# Shaping a nanobody against a RelE/StbE family toxin

The target is a RelE/StbE family addiction module toxin from Lactobacillales. Its binding site spans a strand near the N-terminus, the helices that follow and their connecting loops.

Target sequence: MNKPEFDWGVEFQSYLDSLNEKDLAKFLAVIQRIEVSGIQDSIRKERVKRLEKDLYEIRAQTNEHWLRGCYFQLRGNQYYITHGFSKKSNQTPEKRNSTSKNDSQANHRIA

Starting nanobody sequence: QVQLVETGGGLVQPGGSLRLSCTASGYPFRARGMNWVRQAPGKGLEWLSGINGNGAHTYYVDSVKGRFTISRDNAKNTLYLQMNSLQPDDTAVYFCARSKYYHPSEFGLDYWGQGTQVTVSS

Folding the sequences together gives this model.
């Protein structure tokens, strides 16, 4: 099974150029993880969501933003990311009250 | 302003080694592929090697495969070229150049450094 290879054009490149360093590093790391682990594993691990028959979404997250990139299969193991966008995260981390001695919560998530 | 600055060139004997560095500024370094290109005296430009933004994929022309290794350190915004087994016909000015996109290619290089001289001579 050939590992997936992602490519893109000017629209997604412009999106990447607009990201701050943390968001950029995270999004590229998620793309690399998908290339290493494959699409099926990435769907199981929620790095990728199938939006419809031939359209998929890469999903990454930092503390500040949810990061998304839409892609489709070009041919074989080659995939094309058409565009990306960010949304501000509205999750309140449970850890913001960790300076209080409130019990050891079950773990925080690490993306 | 995009700036690329090469260092590490110099004089080396045949069979020797050099490591070139290219420090980048003015853009999100890891978002773009990077390349090394050289120009020997009186010759045209020769693309040697490329590396994609996260460093996971590298590419070489046949004449340098096995002798040259491209790498990048995205935390330091620095591109490297390790050159081993240098011979007199490796004498050239070496340039780093940025790709328009994340994946490198010998075409579509949009910013260049000023180059560093490598001379291989007895």
């Amino acid at each position: 099974m050939n590992k997936p290879e992602f490519d893109w054009g000017v629209e997604f490149q412009s999106y990447l150029d607009s990201l701050n360093e943390k968001d950029l590093a995270k999004f590229l790391a998620v793309i690399q993880r998908i290339e290493v682990s494959g699409i099926q594993d990435s769907i199981r691990k929620e790095r990728v969501k199938r939006l419809e028959k031939d359209l998929y979404e890469i999903r990454a997250q930092t503390n500040e933003h949810w990061l998304r990139g839409c892609y489709f299969q070009l041919r074989g193991n080659q995939y094309y990311i058409t565009h990306g966008f960010s949304k501000k995260s509205n999750q309140t981390p449970e850890k913001r009250n960790s300076t209080s001695k409130n019990d050891s919560q079950a773990n925080h998530r690490i993306a | 302003q995009v700036q690329l600055v090469e260092t590490g060139g110099g004089l080396v004997q045949p069979g020797g080694s050099l490591r070139l560095s290219c420090t980048a500024s003015g853009y999100p370094f890891r978002a773009r592929g990077m390349n090394w290109v050289r120009q020997a005296p009186g010759k045209g430009l020769e693309w040697l090697s490329g590396i994609n933004g996260n460093g996971a994929h590298t590419y070489y022309v046949d004449s340098v495969k096995g002798r040259f290794t491209i790498s990048r350190d995205n935390a330091k915004n620095t591109l490297y070229l390790q050159m081993n087994s240098l011979q007199p016909d490796d004498t050239a000015v070496y340039f780093c150049a940025r790709s328009k996109y994340y994946h490198p290619s010998e075409f579509g290089l949009d910013y260049w450094g000023q180059g560093t001289q490598v001379t291989v001579s007895s």

Residues are numbered sequentially along each chain, without an antibody numbering scheme. All structures and binding outcomes here are computed, not measured. Each candidate is made from the current lead, the best design so far, and compared with it.

At the start, the binder's CDR1 lies along the target's helices, where R30 and R32 form salt bridges with target E21 and D17. In CDR2, N54 hydrogen-bonds to target Q32. In CDR3, Y101, Y102 and H103 cover target F6 through V10, along with Q13 and L28. All mutations are in the binder.

## CDR1 and CDR3 along the target's helices

Does P28S/R30P/K100R/Y101F leave binding intact?

Prediction: Yes, it is essentially untouched. P30 gives up the salt bridge to target E21 and keeps only the contact with L24. S28 merely grazes target D17, and binder H103 stops resting against target D7. F101 covers target G9, V10 and Q13 as tyrosine does, while R100 stays peripheral. The contacts do not explain why the losses cost so little. The starting design remains the current lead.

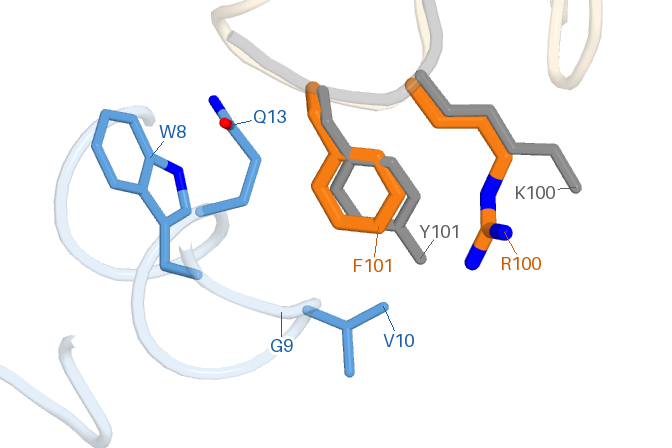
Y101F and K100R beside target W8, G9, V10 and Q13, with old side chains gray, new ones orange and target residues blue. In every panel, a dashed line is a polar contact in that particular model; a bond that most other predictions lack is treated as absent in the text.

If I order the P28K variant, should it bind better or worse than the current lead?

Prediction: Far better. Proline simply rests against target D17. Lysine keeps that contact, lies along L24 and hydrogen-bonds to the backbone of D17 and L19. Its long, amine-tipped side chain probably reaches carbonyl oxygens to which proline can donate nothing. P28K is carried forward.

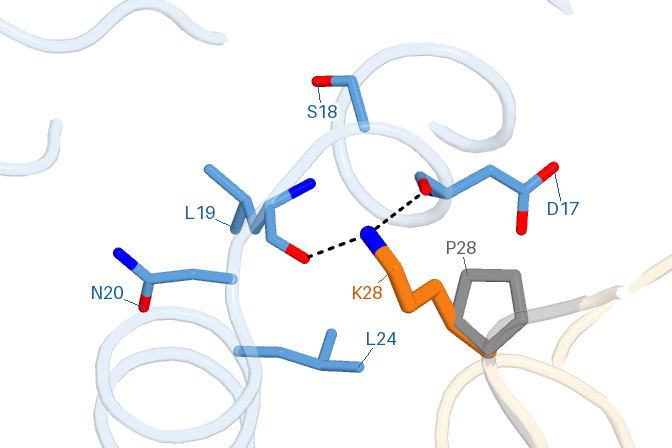
P28K near target D17, L19 and L24, with the old binder laid onto the new pose.

Can you say whether Y101G hurts or helps binding?

Prediction: It hurts. Tyrosine covers target G9, V10 and Q13, whereas glycine only brushes Q13. Removing the side chain probably leaves this patch exposed and may loosen CDR3.

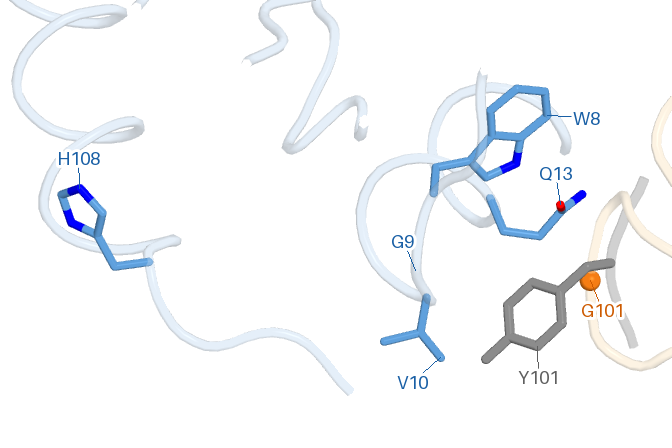
Y101G beside target W8, G9, V10 and Q13.

## The strand and its neighboring helices

Would R30I/H57R/Y101L/H103T help or hurt the interaction?

Prediction: It would help greatly. I30 drops the salt bridge to target E21 but offers a nonpolar partner to L24 and L28. Position 57, previously without a stable contact, now forms a salt bridge with target E5 and hydrogen-bonds to the F6 backbone. T103 trades histidine's contacts with target F6 and R109 for a hydrogen bond to D7, and L101 covers the same patch as tyrosine. This candidate alone cannot divide the credit, and all four mutations are carried forward.

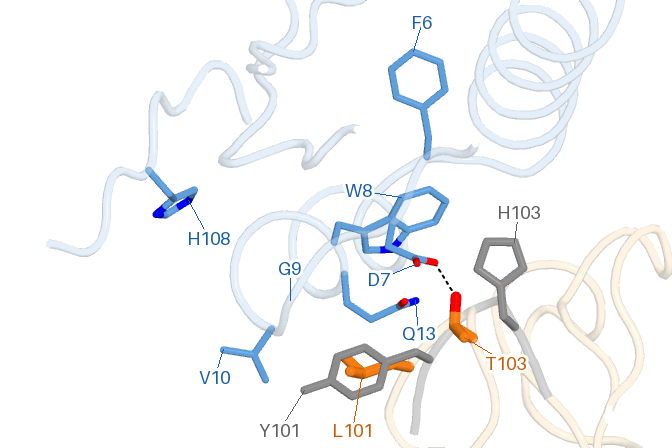
Y101L and H103T beside target F6, D7, G9, V10 and Q13.

Would you expect K28F/I30E/R32P/R57N to help the binder engage the target?

Prediction: No, it should severely hinder engagement. The candidate cannot be placed reliably, so its contacts are unknown. It removes three positive side chains that bond to target D17, L19, E5 and F6, and puts a negative charge where isoleucine meets target L24 and L28. Any of these could contribute.

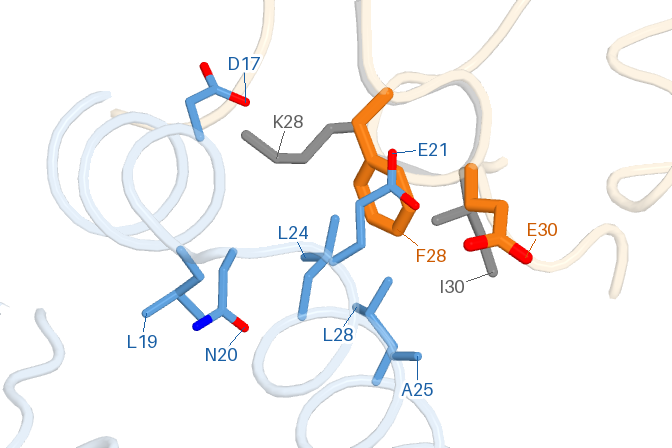
K28F and I30E laid onto the earlier design's pose, near target D17, L19, L24 and L28.

What happens to affinity when L101Y is introduced?

Prediction: Affinity falls sharply. Both side chains cover target G9, V10 and Q13. Elsewhere, binder R32 gains contact with target Q13 and binder K28 loses target N20, shifts that hardly explain so large a drop. Leucine may simply fit this lead better than a bulky ring does.

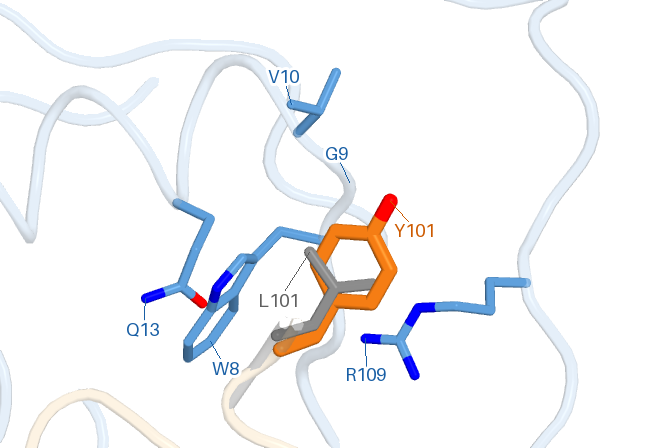
L101Y beside target W8, G9, V10 and Q13.

Does K28A/L101Y/T103H/F107G leave binding intact?

Prediction: No, it badly impairs binding. A28 loses the hydrogen bonds to the target backbone, and Y101 repeats a change that is costly alone. H103 bonds to the backbone of target F6 instead of to D7, while position 107 has no lasting contact either way. Binder N54 gains a hydrogen bond to target Q32, but binder E106 approaches the like charge of target D7.

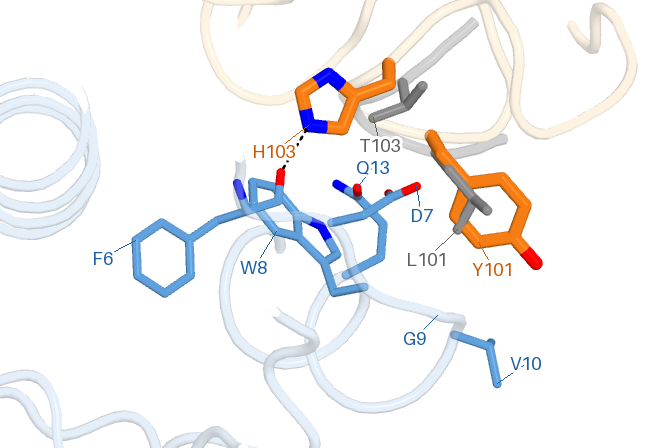
L101Y and T103H beside target F6, D7, G9, V10 and Q13.

## Around target W8, Q13 and D17

Suppose I order N54P/R57F/Y102F/T103D: should it bind better or worse than the current lead?

Prediction: Far worse. No dependable binding geometry emerges. Phenylalanine cannot reproduce the bonds from R57 to target E5 and F6, and D103 would put an acid beside target D7. Both are plausible causes, but neither is separated from the other mutations.

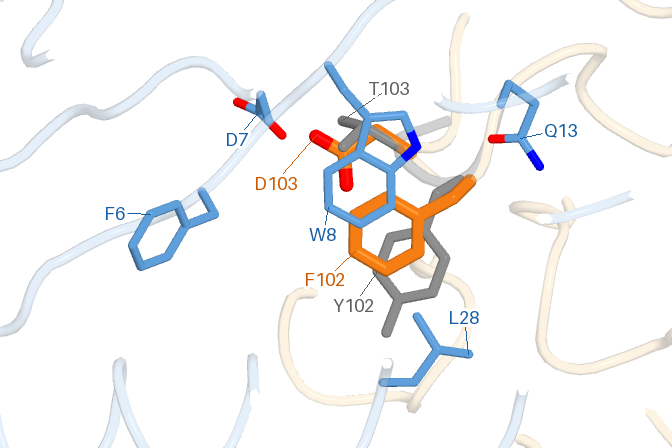
Y102F and T103D laid onto the earlier design's pose, near target D7, W8, Q13 and L28.

Does R32K/N54D/L101I/Y102W hurt or help binding?

Prediction: It hurts. K32 keeps the salt bridge to target D17, and W102 keeps tyrosine's contacts with target W8, L28 and Q13. However, D54 sits near the like charge of target E35, and I101 loses target G9. Binder K28 and I30 also lose target N20 and L24, respectively. Repulsion and looser packing may both contribute.

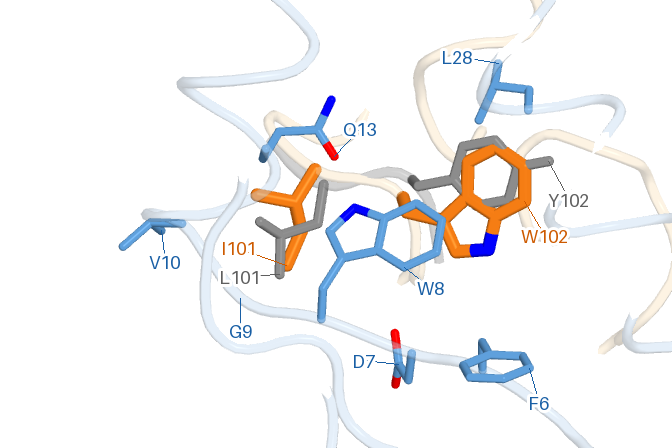
Y102W and L101I beside target W8, G9, V10, Q13 and L28.

How does affinity respond to Y102V?

Prediction: It falls steeply. Tyrosine lies against target W8 and L28, with a backbone hydrogen bond to Q13, but with valine the binder finds no convincing placement. A small branched side chain is probably too short to span those hydrophobic residues.

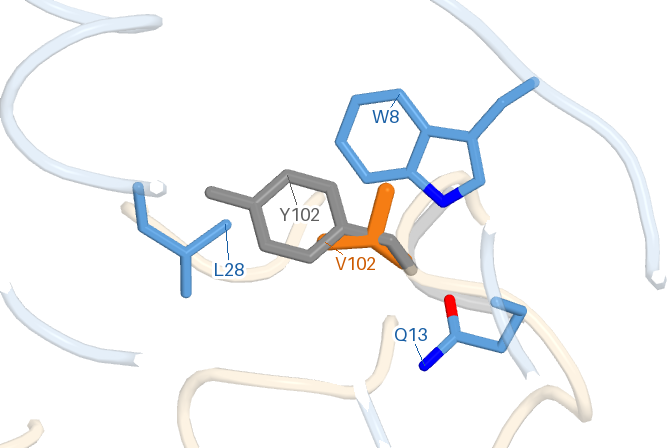
Y102V beside target W8, Q13 and L28.

Would you expect K28S to help the binder engage the target?

Prediction: No, it should hinder engagement. Lysine bonds to the backbone of target D17 and L19 and lies against N20, E21 and L24. Serine only skims L24, which suggests that a polar group needs reach to be useful here.

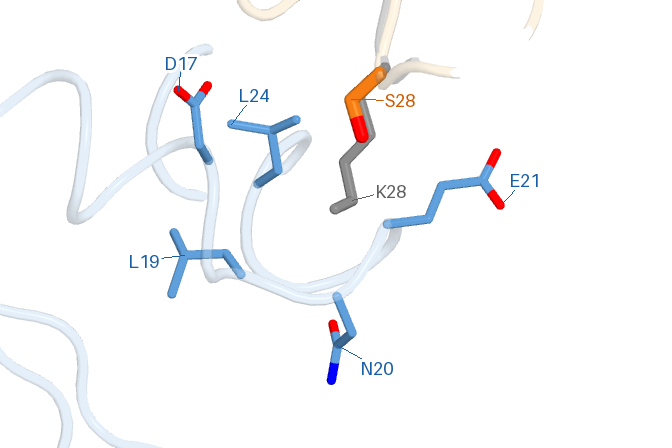
K28S near target D17, L19, N20, E21 and L24.

What happens to affinity with K28S/R57H/K100E/L101Y?

Prediction: It drops a long way. The modelled complex is too uncertain to show new contacts. K28S and L101Y are each harmful alone, and R57H removes the arginine that bonds to target E5 and F6. The effect of reversing the charge at peripheral position 100 is unknown.

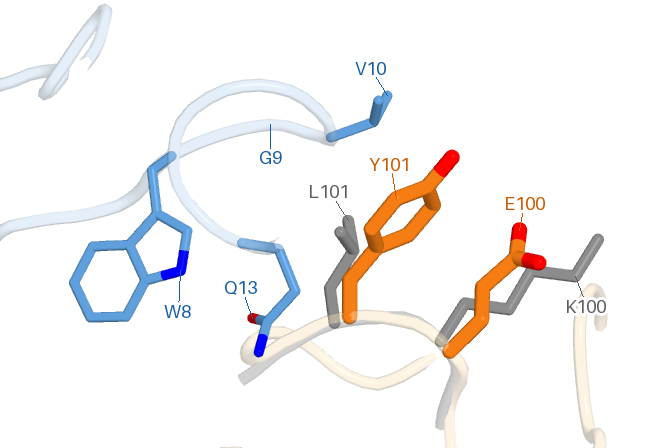
L101Y and K100E beside target W8, G9, V10 and Q13.

Does R32N/Y102R leave binding intact?

Prediction: No, it greatly impairs binding. No trustworthy pose results. Asparagine cannot keep the salt bridge to target D17, and arginine puts a charge where an aromatic ring meets target W8 and L28. Either or both could be responsible.

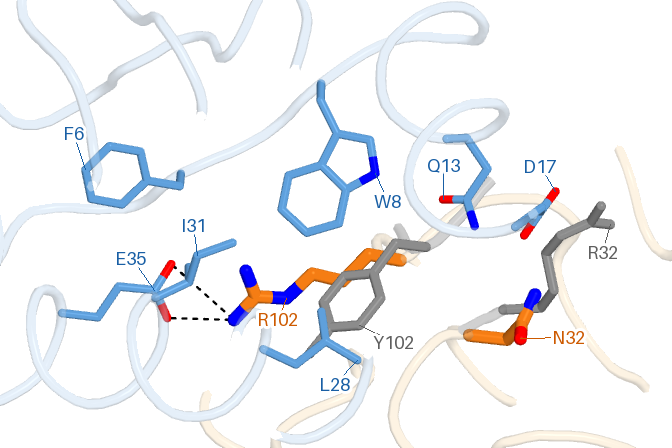
Y102R and R32N near target W8, Q13, D17 and L28.

I'm deciding whether to order R32Y/Y102W. Should it bind better or worse than the current lead?

Prediction: Better. Y32 replaces the salt bridge to target D17 with a hydrogen bond and lies against both Q13 and D17. W102 keeps the contacts with target W8, L28 and Q13 while offering a broader ring. Elsewhere, binder I30 gains target A25, K28 exchanges packing against target N20 for D17, and R57 moves its salt bridge from target E5 to E35. More aromatic surface may explain the gain, though neither mutation is tested alone. Both are carried forward.

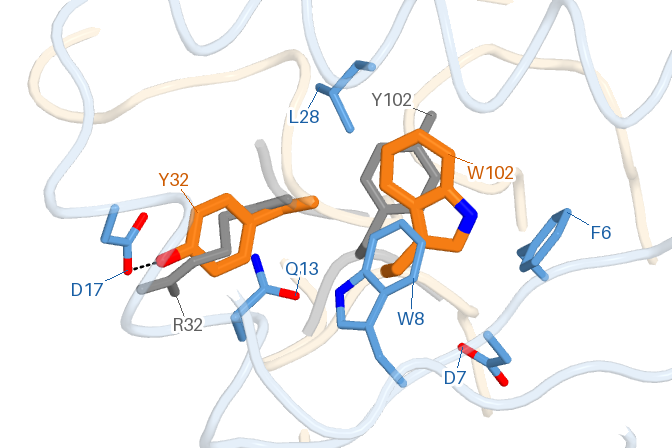
Y102W and R32Y near target W8, Q13, D17 and L28.

## The helix from target L24 to E35

Can you say whether K28H/I30V/A56N/W102I hurts or helps binding?

Prediction: It hurts a great deal. The binder's position becomes uncertain. Histidine lacks lysine's reach, and V30 and I102 offer less surface to the hydrophobic patch of target W8, L24 and L28, which may explain the loss. A56 is only marginally in contact with target E35, so the role of its replacement is unclear.

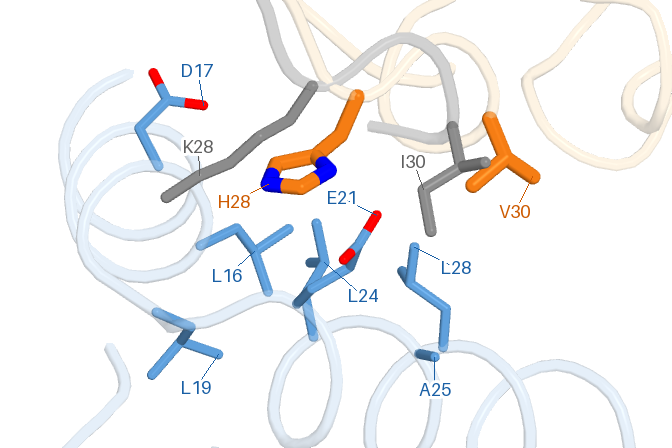
K28H and I30V near target D17, L19, L24, A25 and L28.

Would Y32N/N54S/K100Q/L101T help or hurt the interaction?

Prediction: It would hurt badly. N32 loses target D17 and scarcely reaches Q13, while T101 keeps target G9 and V10 but loses Q13. Positions 54 and 100 remain peripheral. Binder K28 and I30 also lose packing, so the cause may be a general loosening along the target's helices.

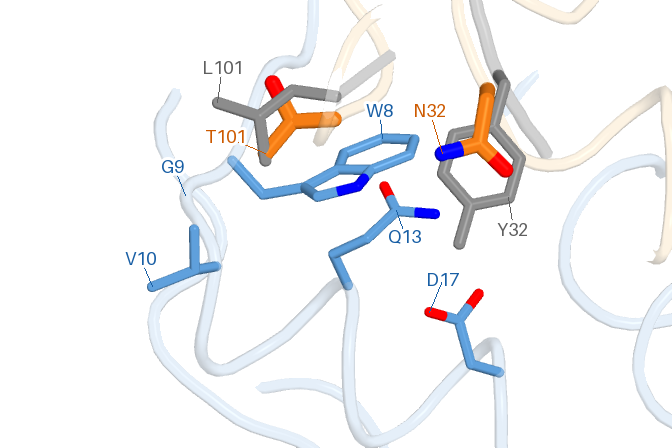
L101T and Y32N beside target G9, V10, Q13 and D17.

Would you expect N54Y to help the binder engage the target?

Prediction: No, it should strongly hinder engagement. Asparagine only grazes target Q32 and E35, whereas tyrosine rests against L28 and Q32 and hydrogen-bonds to the L28 backbone. Yet binder I30 loses target L24 and A25. The ring may win its own contacts by pushing CDR1 out of place.

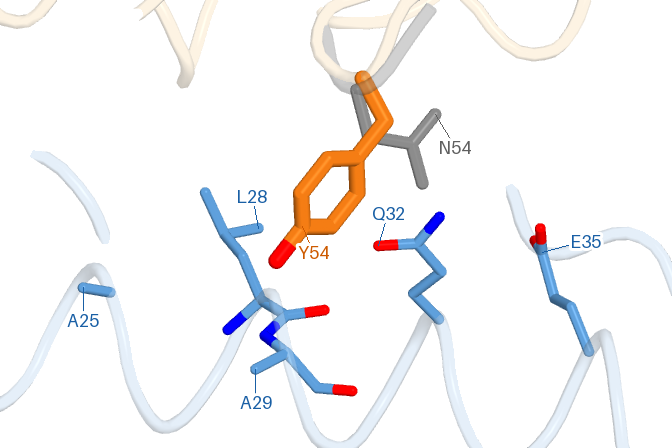
N54Y near target A25, L28, Q32 and E35.

## The whole interface

The best design comes from the R32Y/Y102W candidate and carries P28K/R30I/R32Y/H57R/Y101L/Y102W/H103T. It is predicted to bind far better than the starting nanobody, with a confidently modelled interface.

Final sequence: QVQLVETGGGLVQPGGSLRLSCTASGYKFIAYGMNWVRQAPGKGLEWLSGINGNGARTYYVDSVKGRFTISRDNAKNTLYLQMNSLQPDDTAVYFCARSKLWTPSEFGLDYWGQGTQVTVSS

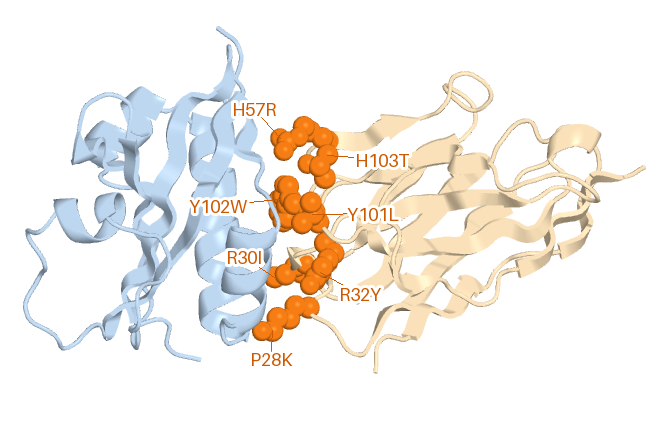
The final complex, with the target pale blue, the binder pale orange and side chains that differ from the start as orange spheres.

In CDR1, the predictions favor a long hydrogen-bond donor, lysine, at position 28 to reach the backbone of target D17 and L19. In CDR3, they favor leucine at 101 over target G9, V10 and Q13, and a large aromatic at 102 against target W8 and L28. Single mutations support each of these choices.

Other preferences rest on combined mutations: nonpolar I30 against target L24, A25 and L28; Y32, with its ring and hydroxyl, at target Q13 and D17; positive R57 near acidic target E5 and E35; and small, polar T103 bonding to target D7.

The predictions disfavor short side chains at binder positions 28 and 102, glycine or tyrosine at 101, and tyrosine at 54. Less certainly, they argue against acids near target D7 or E35. They also favor keeping the existing packing intact over adding contacts at its edge.